The target is the Enterococcus cell fate regulator YmcA: MEEQLAKEPHVAQELAALQRLLSDHPIVQEFQEIQARALQNQGLLELEEALKQAQKEIVQFEHYEKPEAKKAAEQRYASLTNEYEQHPLVVAYRQALLQADELLQYVTTEIQKKMNKAIEEDETNASKN

The starting antibody Fv, with its heavy chain (HC) and light chain (LC) each numbered sequentially: VH: QVQLQESGPGLVKPSETLSLTCTVSGFSVLDRGHHWVRQAPGKGLEWLGVIDRSGNTNYNTPFTSRLTISVDTSKNQFSLKLSSVTAADTAVYYCARALLFALVHWGQGTLVTVSS VL: EIVLTQSPDFQSVTPKEKVTITCRASQSVNDNLHWYQQKPDQSPKLLIKHATTLHSGIPSRFSGSGSGTDFTLTINSLEAEDAATYYCQQSDSFPFTFGQGTKLEIK

Predicted starting complex, target first:
């Protein structure tokens, strides 16, 4: 891919400009900070491990036909799920994903507009010759 | 420059609803989470709640039945309603705008007195 | 709910001295702790975010340290304008909470 881009220098310039725009964009930087903080948050990591353990218990109690214990594990799983969904970093992560999706849609639309304009200019120039 | 300004009545009768509005300038009210914080005279800061970009709210526990935070994007405002007020709700009320939950921008605050 | 306990409640301090204010959380808040300064009849002002990061425009004599449950705000050479009440605030879990405040006065 890099060798192909070196053969088309104006495409490489536009790709580099897009990379700088995305990496410097406040939405991208905020998303990256939220991810870094979530990976290091001990309370969130403990919630994730507790959810895995509760899920394992549900499967185990179903296998050994323990319906009372399975029901208790399901209730604990539901409670842990609610705590996870209400965690400030999970809330922030979801809001950052919504913003990032909007940015990607905008960028995709702008790329399509520029490609369509270039195609129309080539067709116009070819018809004049 | 971001600026936040609280507005609303300074005097509210007991049992009625306290209603305040925060006007945001310099940024869209939808850009970040917006918080309400209050401070009773001579006391510390008390977090009341937040509304996020999607309209989801989180309220401090004692206020969950009485507090409503909402947003009006056409006026670039967000608001506070606190029902069934008592003298204990007398405080300076601040609106604030957060950056990843650090409260970066604060309004000037408005004193609301609950009295007959 | 996470309780934040500050120490001391009040301190009278000589200019140019080093001042240390502590904030202790009832459970780990990781680095999700912020420090604010409030002068009389003014709104709070963010000093330190996420335990250690100095907010833009805040003098470098302010610094924050700690993680988990024990946090410290340090003023390395106190100036007269630093007379204020200082609050810590956690954002690790809802509801967010503030410490009770530490009032600094100049001797």
């Amino acid at each position: 891919m890099e060798e192909q881009l070196a053969k088309e220098p104006h495409v490489a310039q536009e790709l580099a400009a897009l990379q700088r725009l995305l990496s410097d964009h406040p939405i991208v930087q905020e998303f990256q900070e939220i991810q870094a903080r979530a990976l290091q948050n001990q309370g969130l990591l403990e919630l994730e491990e507790a959810l895995k353990q509760a899920q394992k218990e549900i499967v185990q109690f179903e296998h050994y036909e323990k319906p009372e214990a399975k029901k208790a594990a399901e209730q604990r799983y539901a409670s842990l799920t609610n705590e996870y969904e209400q965690h400030p970093l999970v809330v922030a992560y979801r809001q950052a994903l919504l913003q990032a999706d909007e940015l990607l849609q905008y960028v995709t639309t702008e790329i399509q507009k520029k490609m369509n304009k270039a195609i129309e200019e080539d067709e116009t120039n070819a018809s004049k010759n | 420059q971001v600026q936040l300004q609280e507005s609303g009545p300074g005097l509210v009768k007991p049992s009625e609803t306290l209603s305040l509005t925060c006007t945001v300038s310099g940024f869209s009210v939808l850009d970040r989470g917006h918080h309400w914080v209050r401070q009773a005279p001579g006391k510390g800061l008390e977090w009341l709640g937040v509304i996020d970009r999607s309209g989801n709210t989180n309220y401090n526990t004692p206020f969950t039945s009485r507090l409503t935070i909402s947003v009006d994007t056409s006026k670039n405002q967000f608001s506070l309603k606190l029902s069934s007020v008592t003298a204990a709700d007398t405080a300076v009320y601040y609106c604030a705008r957060a950056l990843l939950f650090a409260l970066v921008h604060w309004g000037q605050g408005t004193l609301v007195t609950v009295s007959s | 709910e996470i309780v934040l306990t500050q120490s001391p409640d009040f301190q009278s301090v000589t200019p140019k001295e080093k001042v240390t204010i502590t904030c202790r959380a009832s459970q780990s808040v990781n680095d999700n702790l912020h420090w604010y300064q409030q002068k009389p009849d003014q709104s709070p002002k963010l000093l330190i975010k996420h335990a250690t990061t100095l907010h833009s425009g805040i003098p470098s004599r302010f610094s924050g340290s700690g993680s988990g449950t024990d946090f410290t705000l340090t003023i390395n050479s106190l100036e007269a304008e630093d007379a204020a009440t200082y609050y810590c605030q956690q954002s690790d879990s809802f509801p967010f909470t503030f410490g009770q405040g530490t009032k600094l006065e100049i001797k």

All structures and binding changes described here are computed predictions, not measurements.

The HC p.Ser54Gly mutation is predicted to spare affinity for the target. In CDR-H2, the serine only grazes target Leu98, while the glycine makes a backbone hydrogen bond to target Gln95. The side chain seems dispensable, and the starting design remains the running best.

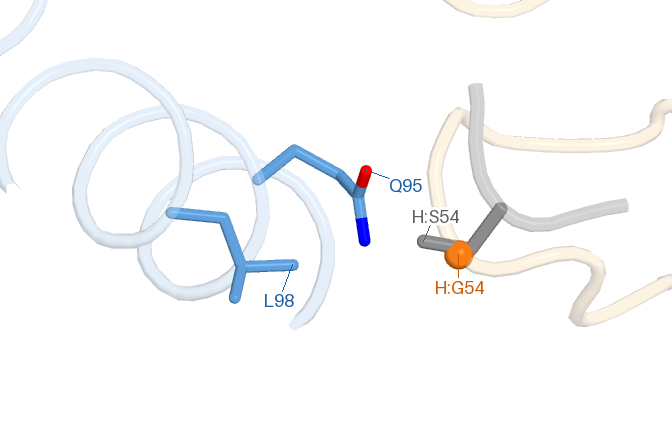
HC p.Ser54Gly, with the old side chain in gray, the new residue in orange, and target Gln95 and Leu98 in blue. In every panel, a dashed line is a polar contact in that particular model; a bond that most other predictions lack is treated as absent in the text.

Relative to the running best, HC p.Arg53Gln is expected to bind worse. This CDR-H2 arginine rests against target Gln99 and forms a salt bridge with target Glu102. Glutamine cannot supply that charge, but the design has no reliable pose, so the cause is uncertain. Arginine stays.

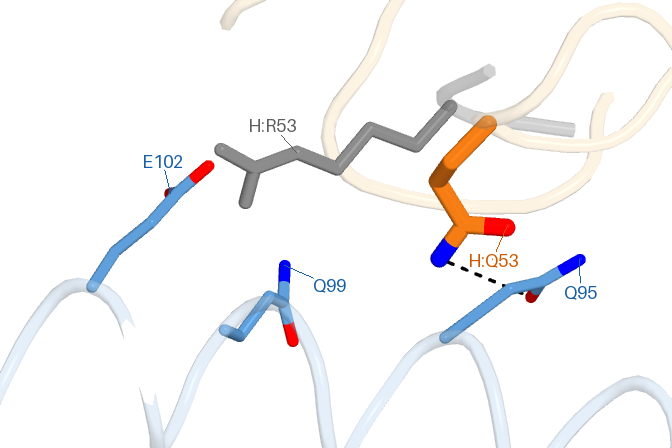
HC p.Arg53Gln beside target Gln95, Gln99 and Glu102.

Introducing LC p.Ser93Asp leaves the modelled stability of the complex about unchanged. Serine and aspartate both just brush target Pro88 from CDR-L3, and the added charge finds no partner. The mutation is not kept.

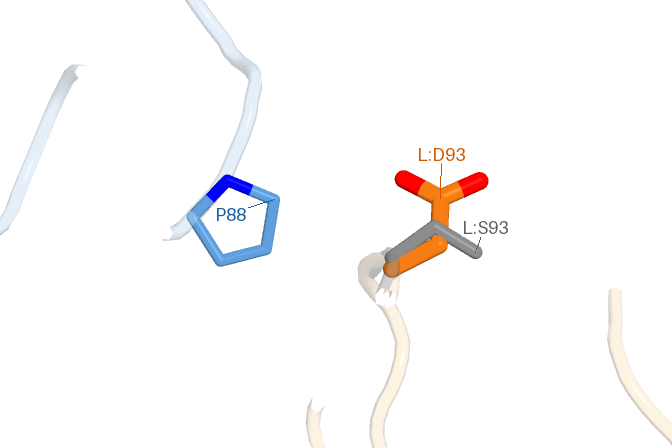
LC p.Ser93Asp next to target Pro88.

Together, HC p.Asn56Ile and LC p.Ser93Phe compromise predicted affinity. Beforehand, HC Asn56 in CDR-H2 has no lasting contact with the target, and LC Ser93 scarcely reaches target Pro88. With these larger hydrophobic side chains, the antibody cannot be placed with confidence. The contacts do not explain the loss or show which mutation causes it, and both are dropped.

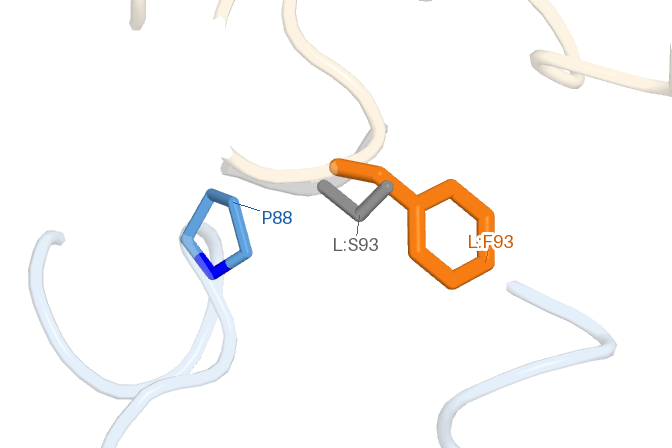
LC p.Ser93Phe with target Pro88.

Compared with the running best, HC p.Asp52Asn is predicted to bind worse. The CDR-H2 aspartate lies against target Gln95, whereas the asparagine design yields no dependable pose. The two side chains are nearly the same shape, so charge or hydrogen-bonding pattern may be what matters. Aspartate is retained.

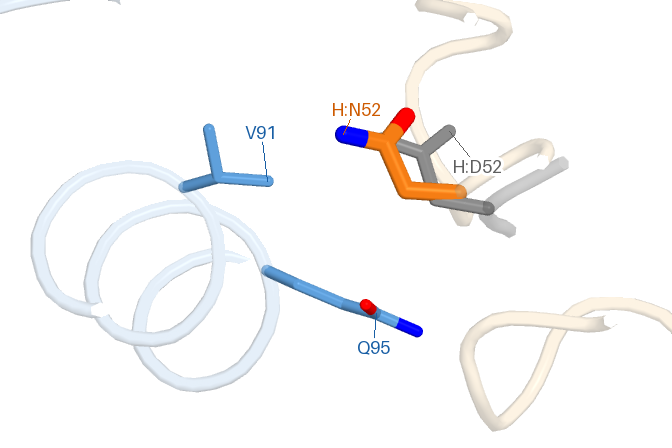
HC p.Asp52Asn near target Val91 and Gln95.

LC p.Ser93Leu stabilizes the modelled complex, and this design becomes the running best. Where serine skims target Pro88, leucine lightly touches both His87 and Pro88 of the target. Elsewhere, HC Arg53 gains packing against target Gln95. Leucine may offer this target loop a better nonpolar surface than serine or aspartate, although such light contacts explain little. The earlier design containing phenylalanine cautions against assuming that any hydrophobic residue will do.

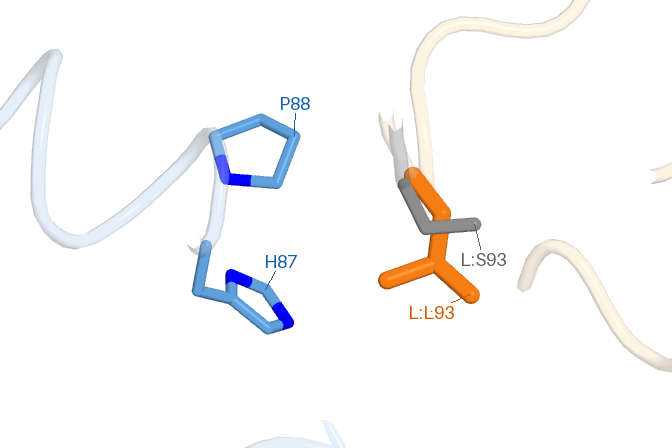
LC p.Ser93Leu alongside target His87 and Pro88.

The HC p.Arg53Ser mutation has little effect on predicted affinity. Arginine's packing against target Gln95 and Gln99 and its salt bridge to target Glu102 give way to a faint contact with Gln95. The bridge therefore looks dispensable here, and lost charge alone is a poor explanation for the earlier glutamine result. The running best keeps arginine.

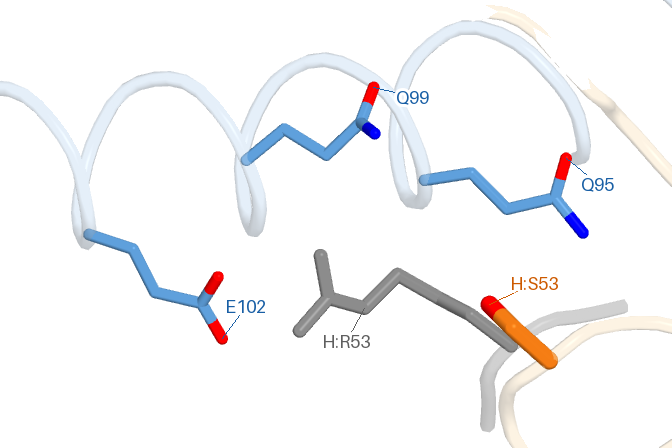
HC p.Arg53Ser with target Gln95, Gln99 and Glu102.

Relative to the running best, LC p.Asp92Arg is expected to bind far worse. The CDR-L3 aspartate hydrogen-bonds to Asn41 in a target loop, and no trustworthy pose emerges once it is replaced. Arginine is longer, opposite in charge, and a hydrogen-bond donor where aspartate is an acceptor, so it plausibly cannot fill the same role. It is discarded.

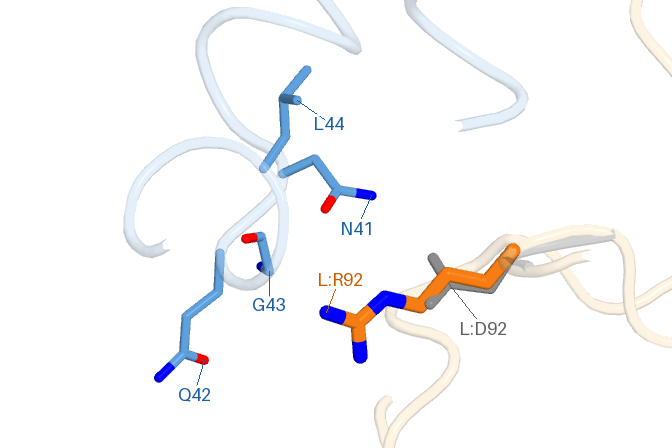
LC p.Asp92Arg laid onto the earlier design's pose, with target Asn41, Gln42, Gly43 and Leu44.

HC p.Phe101Arg greatly destabilizes the predicted complex and is rejected. From CDR-H3, phenylalanine sits against target Pro88 and Ala92, while the arginine design has no well-defined placement. Those target side chains are nonpolar, so the likely problem is burying a charge on a surface that cannot compensate for the water it loses.

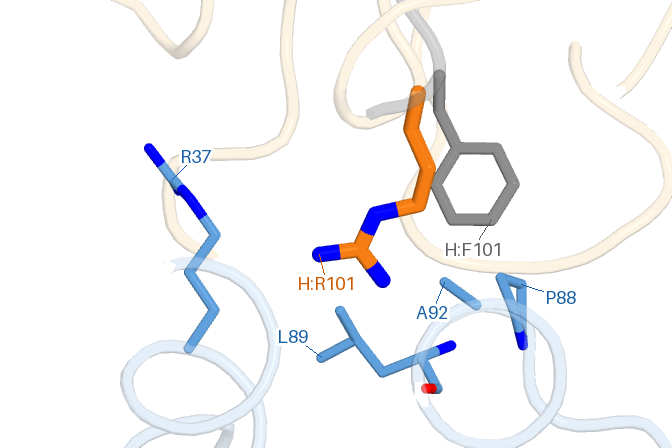
HC p.Phe101Arg overlaid on the earlier design's pose, with target Arg37, Pro88, Leu89 and Ala92.

The LC p.Asn30Ser mutation severely compromises computed affinity. Asparagine in CDR-L1 fits against target Asn41, but the shorter serine only skirts target Asn41, Gln42 and Gly43. A hydrogen bond from HC Ser54 to target Gln95 also disappears, suggesting that a small change here can disturb how the other chain sits. Asparagine stays.

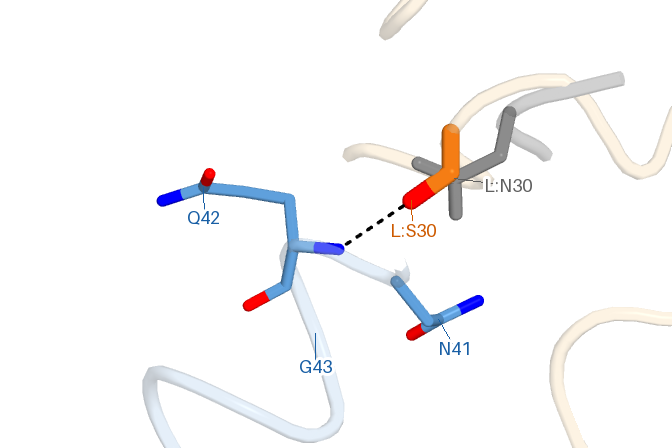
LC p.Asn30Ser beside target Asn41, Gln42 and Gly43.

A design combining HC p.His34Ser and HC p.Phe101Leu is predicted to bind about as well as the running best. Neither residue at HC position 34, in CDR-H1, steadily contacts the target. Leucine at 101 preserves the packing against target Pro88 and Ala92 and adds target Leu89. Meanwhile, target Gln99 loses its hydrogen bond to the HC Asp31 backbone and its packing with HC Arg53. Gains and losses may cancel, and the pair is not carried forward.

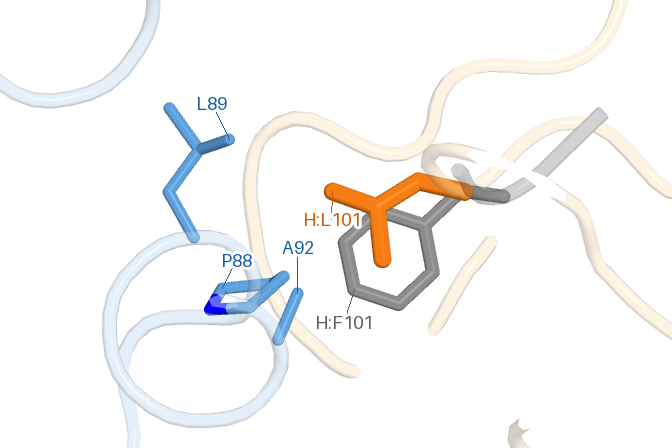
HC p.Phe101Leu with target Pro88, Leu89 and Ala92.

HC p.Gly33Leu stabilizes the computed complex and joins LC Leu93 in the running best. Glycine makes no steady contact from this CDR-H1 position, whereas leucine reaches Val91 and Gln95 on a target helix, probably filling unused space.

Its neighbours adjust as well. HC Leu30 and HC Arg53 gain backbone hydrogen bonds with target Gln95, and the arginine now leans on target Leu98. HC Asp52 and HC Ser54 lose their hydrogen bonds to that glutamine, and the aspartate also loses its packing there. The benefit may come from this whole rearrangement.

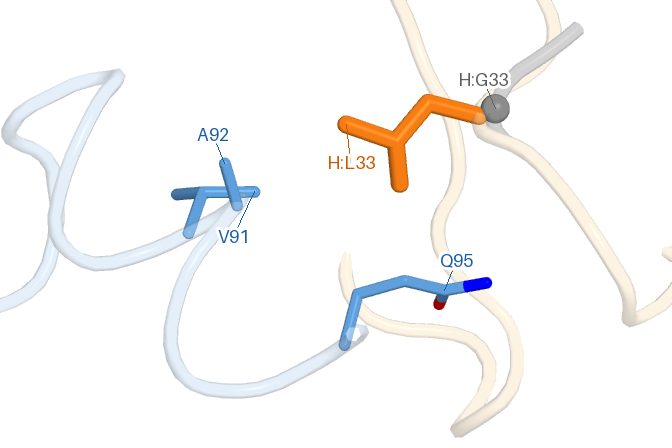
HC p.Gly33Leu near target Val91, Ala92 and Gln95.

The paired mutations HC p.Asp31His and LC p.Asp31Tyr lower predicted affinity. In CDR-H1, histidine keeps the backbone hydrogen bond to target Gln99 and adds packing against it. In CDR-L1, tyrosine gives up the salt bridge to target Arg37 and finds no steady contact, although LC His50 gains a hydrogen bond to that arginine. The lost bridge is a plausible cause, but neither mutation is tested alone. Both are set aside.

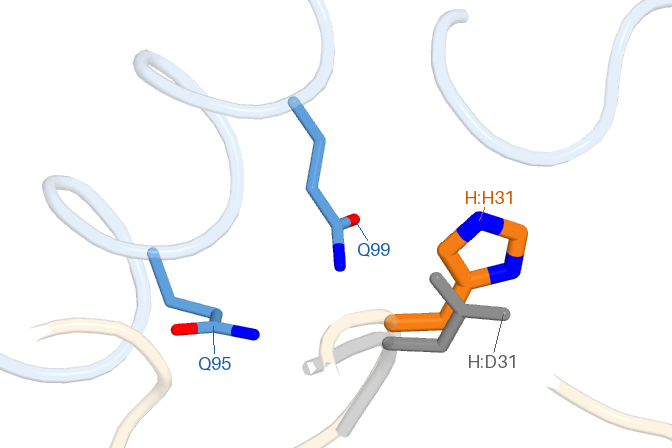
HC p.Asp31His beside target Gln95 and Gln99.

Made on the current running best, HC p.Asp52Asn is again expected to bind worse. By now the aspartate only grazes target Val91, Arg94 and Gln95, and asparagine grazes just Gln95. A loose attraction to the positive target Arg94 could favor aspartate, though contacts this faint cannot establish it. Aspartate remains.

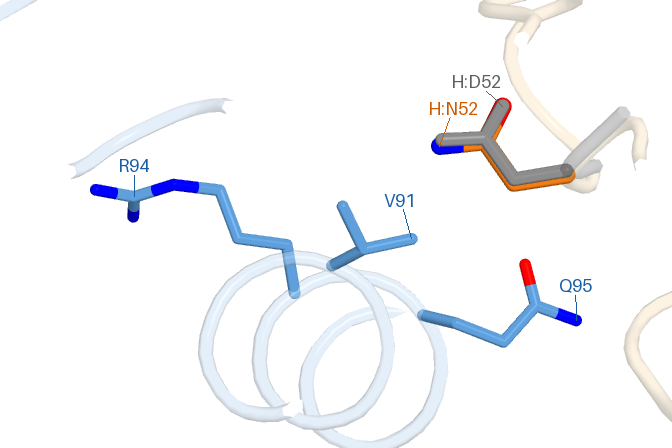
HC p.Asp52Asn with target Val91, Arg94 and Gln95.

LC p.Asp31Glu leaves the predicted complex about as stable as before. Glutamate preserves the salt bridge to target Arg37, and LC Asp92 regains the hydrogen bond to target Asn41 seen in the starting design. Either acidic side chain appears able to serve here, and the running best does not change.

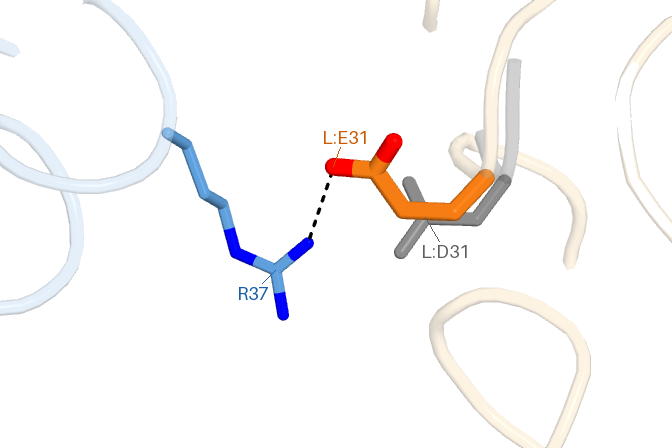
LC p.Asp31Glu next to target Arg37.

Together, HC p.Leu100Val and HC p.Phe101Leu boost predicted affinity, and both enter the running best. At CDR-H3 position 100, valine keeps leucine's packing against target Glu33 and Ile34 and adds target Glu30. At 101, leucine again extends the contact with target Pro88 and Ala92 to Leu89. HC Leu33 also reaches target Ala92, and the backbone hydrogen bond to target Gln99 passes from HC Asp31 to HC Arg32.

Smaller nonpolar side chains may let the loop settle more snugly, even though HC Asp31 now lies near the like charge of target Glu102. Neither mutation is tested alone, so the credit belongs to the pair.

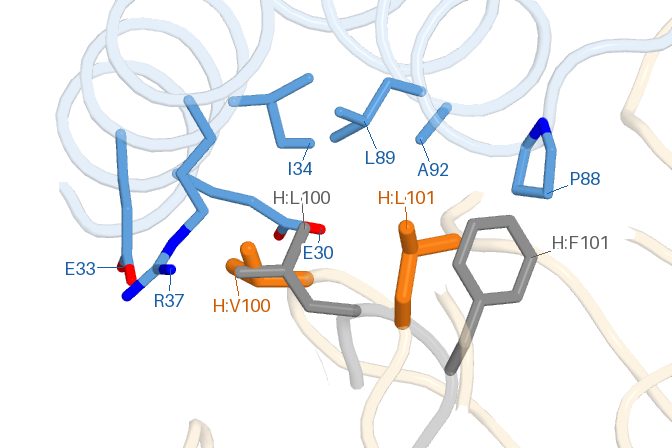
HC p.Leu100Val and HC p.Phe101Leu among target Glu30, Glu33, Ile34, Arg37, Pro88, Leu89 and Ala92.

Relative to the running best, HC p.Arg32Gly is predicted to bind about the same. The CDR-H1 arginine's packing and salt bridge with target Glu30 vanish. Glycine, however, keeps the backbone hydrogen bond to target Gln99 and adds another to target Gln95, while HC Asp31 comes to rest against target Gln99. These gains may offset the loss. The mutation is not adopted.

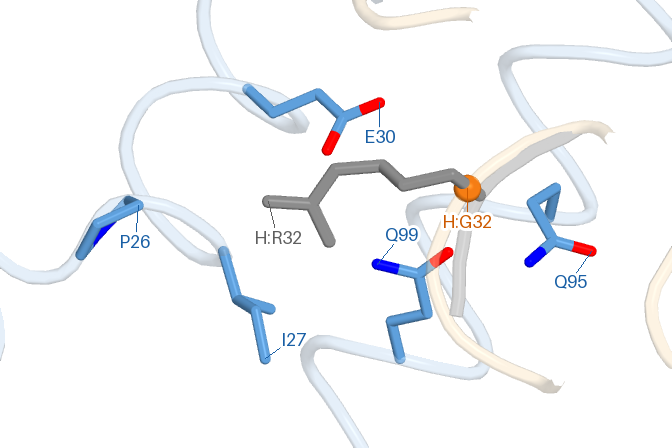
HC p.Arg32Gly with target Pro26, Ile27, Glu30, Gln95 and Gln99.

The best design overall carries LC p.Ser93Leu, HC p.Gly33Leu, HC p.Leu100Val and HC p.Phe101Leu. It is predicted to bind far better than the start, with moderate confidence in the modelled interface.

Its sequence is: VH: QVQLQESGPGLVKPSETLSLTCTVSGFSVLDRLHHWVRQAPGKGLEWLGVIDRSGNTNYNTPFTSRLTISVDTSKNQFSLKLSSVTAADTAVYYCARALVLALVHWGQGTLVTVSS VL: EIVLTQSPDFQSVTPKEKVTITCRASQSVNDNLHWYQQKPDQSPKLLIKHATTLHSGIPSRFSGSGSGTDFTLTINSLEAEDAATYYCQQSDLFPFTFGQGTKLEIK

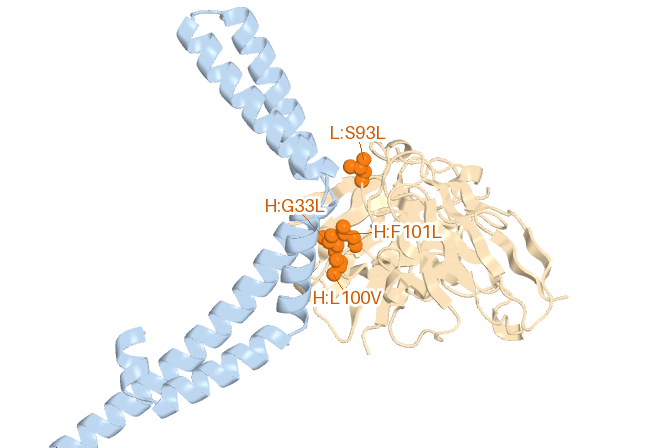
The final complex, with the target in pale blue, the binder in pale orange, and side chains that differ from the start as orange spheres.

Against this target, the predictions favor medium-sized aliphatic side chains. These are leucine at HC 33 against target Val91, Ala92 and Gln95, leucine at LC 93 beside target His87 and Pro88, and the pairing of HC Val100 and Leu101. That pair spans target Glu30, Glu33 and Ile34 on one side and target Pro88, Leu89 and Ala92 on the other. LC Phe94 and Phe96 also cover target Pro88, though neither is varied.

Around this packing, the predictions favor an acidic residue at LC 31 for target Arg37, aspartate at LC 92 for target Asn41, and keeping HC Asp52 and LC Asn30, even though these last two are not prominent contacts in the final model. The salt bridges from HC Arg32 and Arg53 each appear replaceable, although glutamine at HC 53 fares poorly. The changes most worth avoiding, given their large predicted losses, are arginine at HC 101 or LC 92 and shortening LC Asn30 to serine.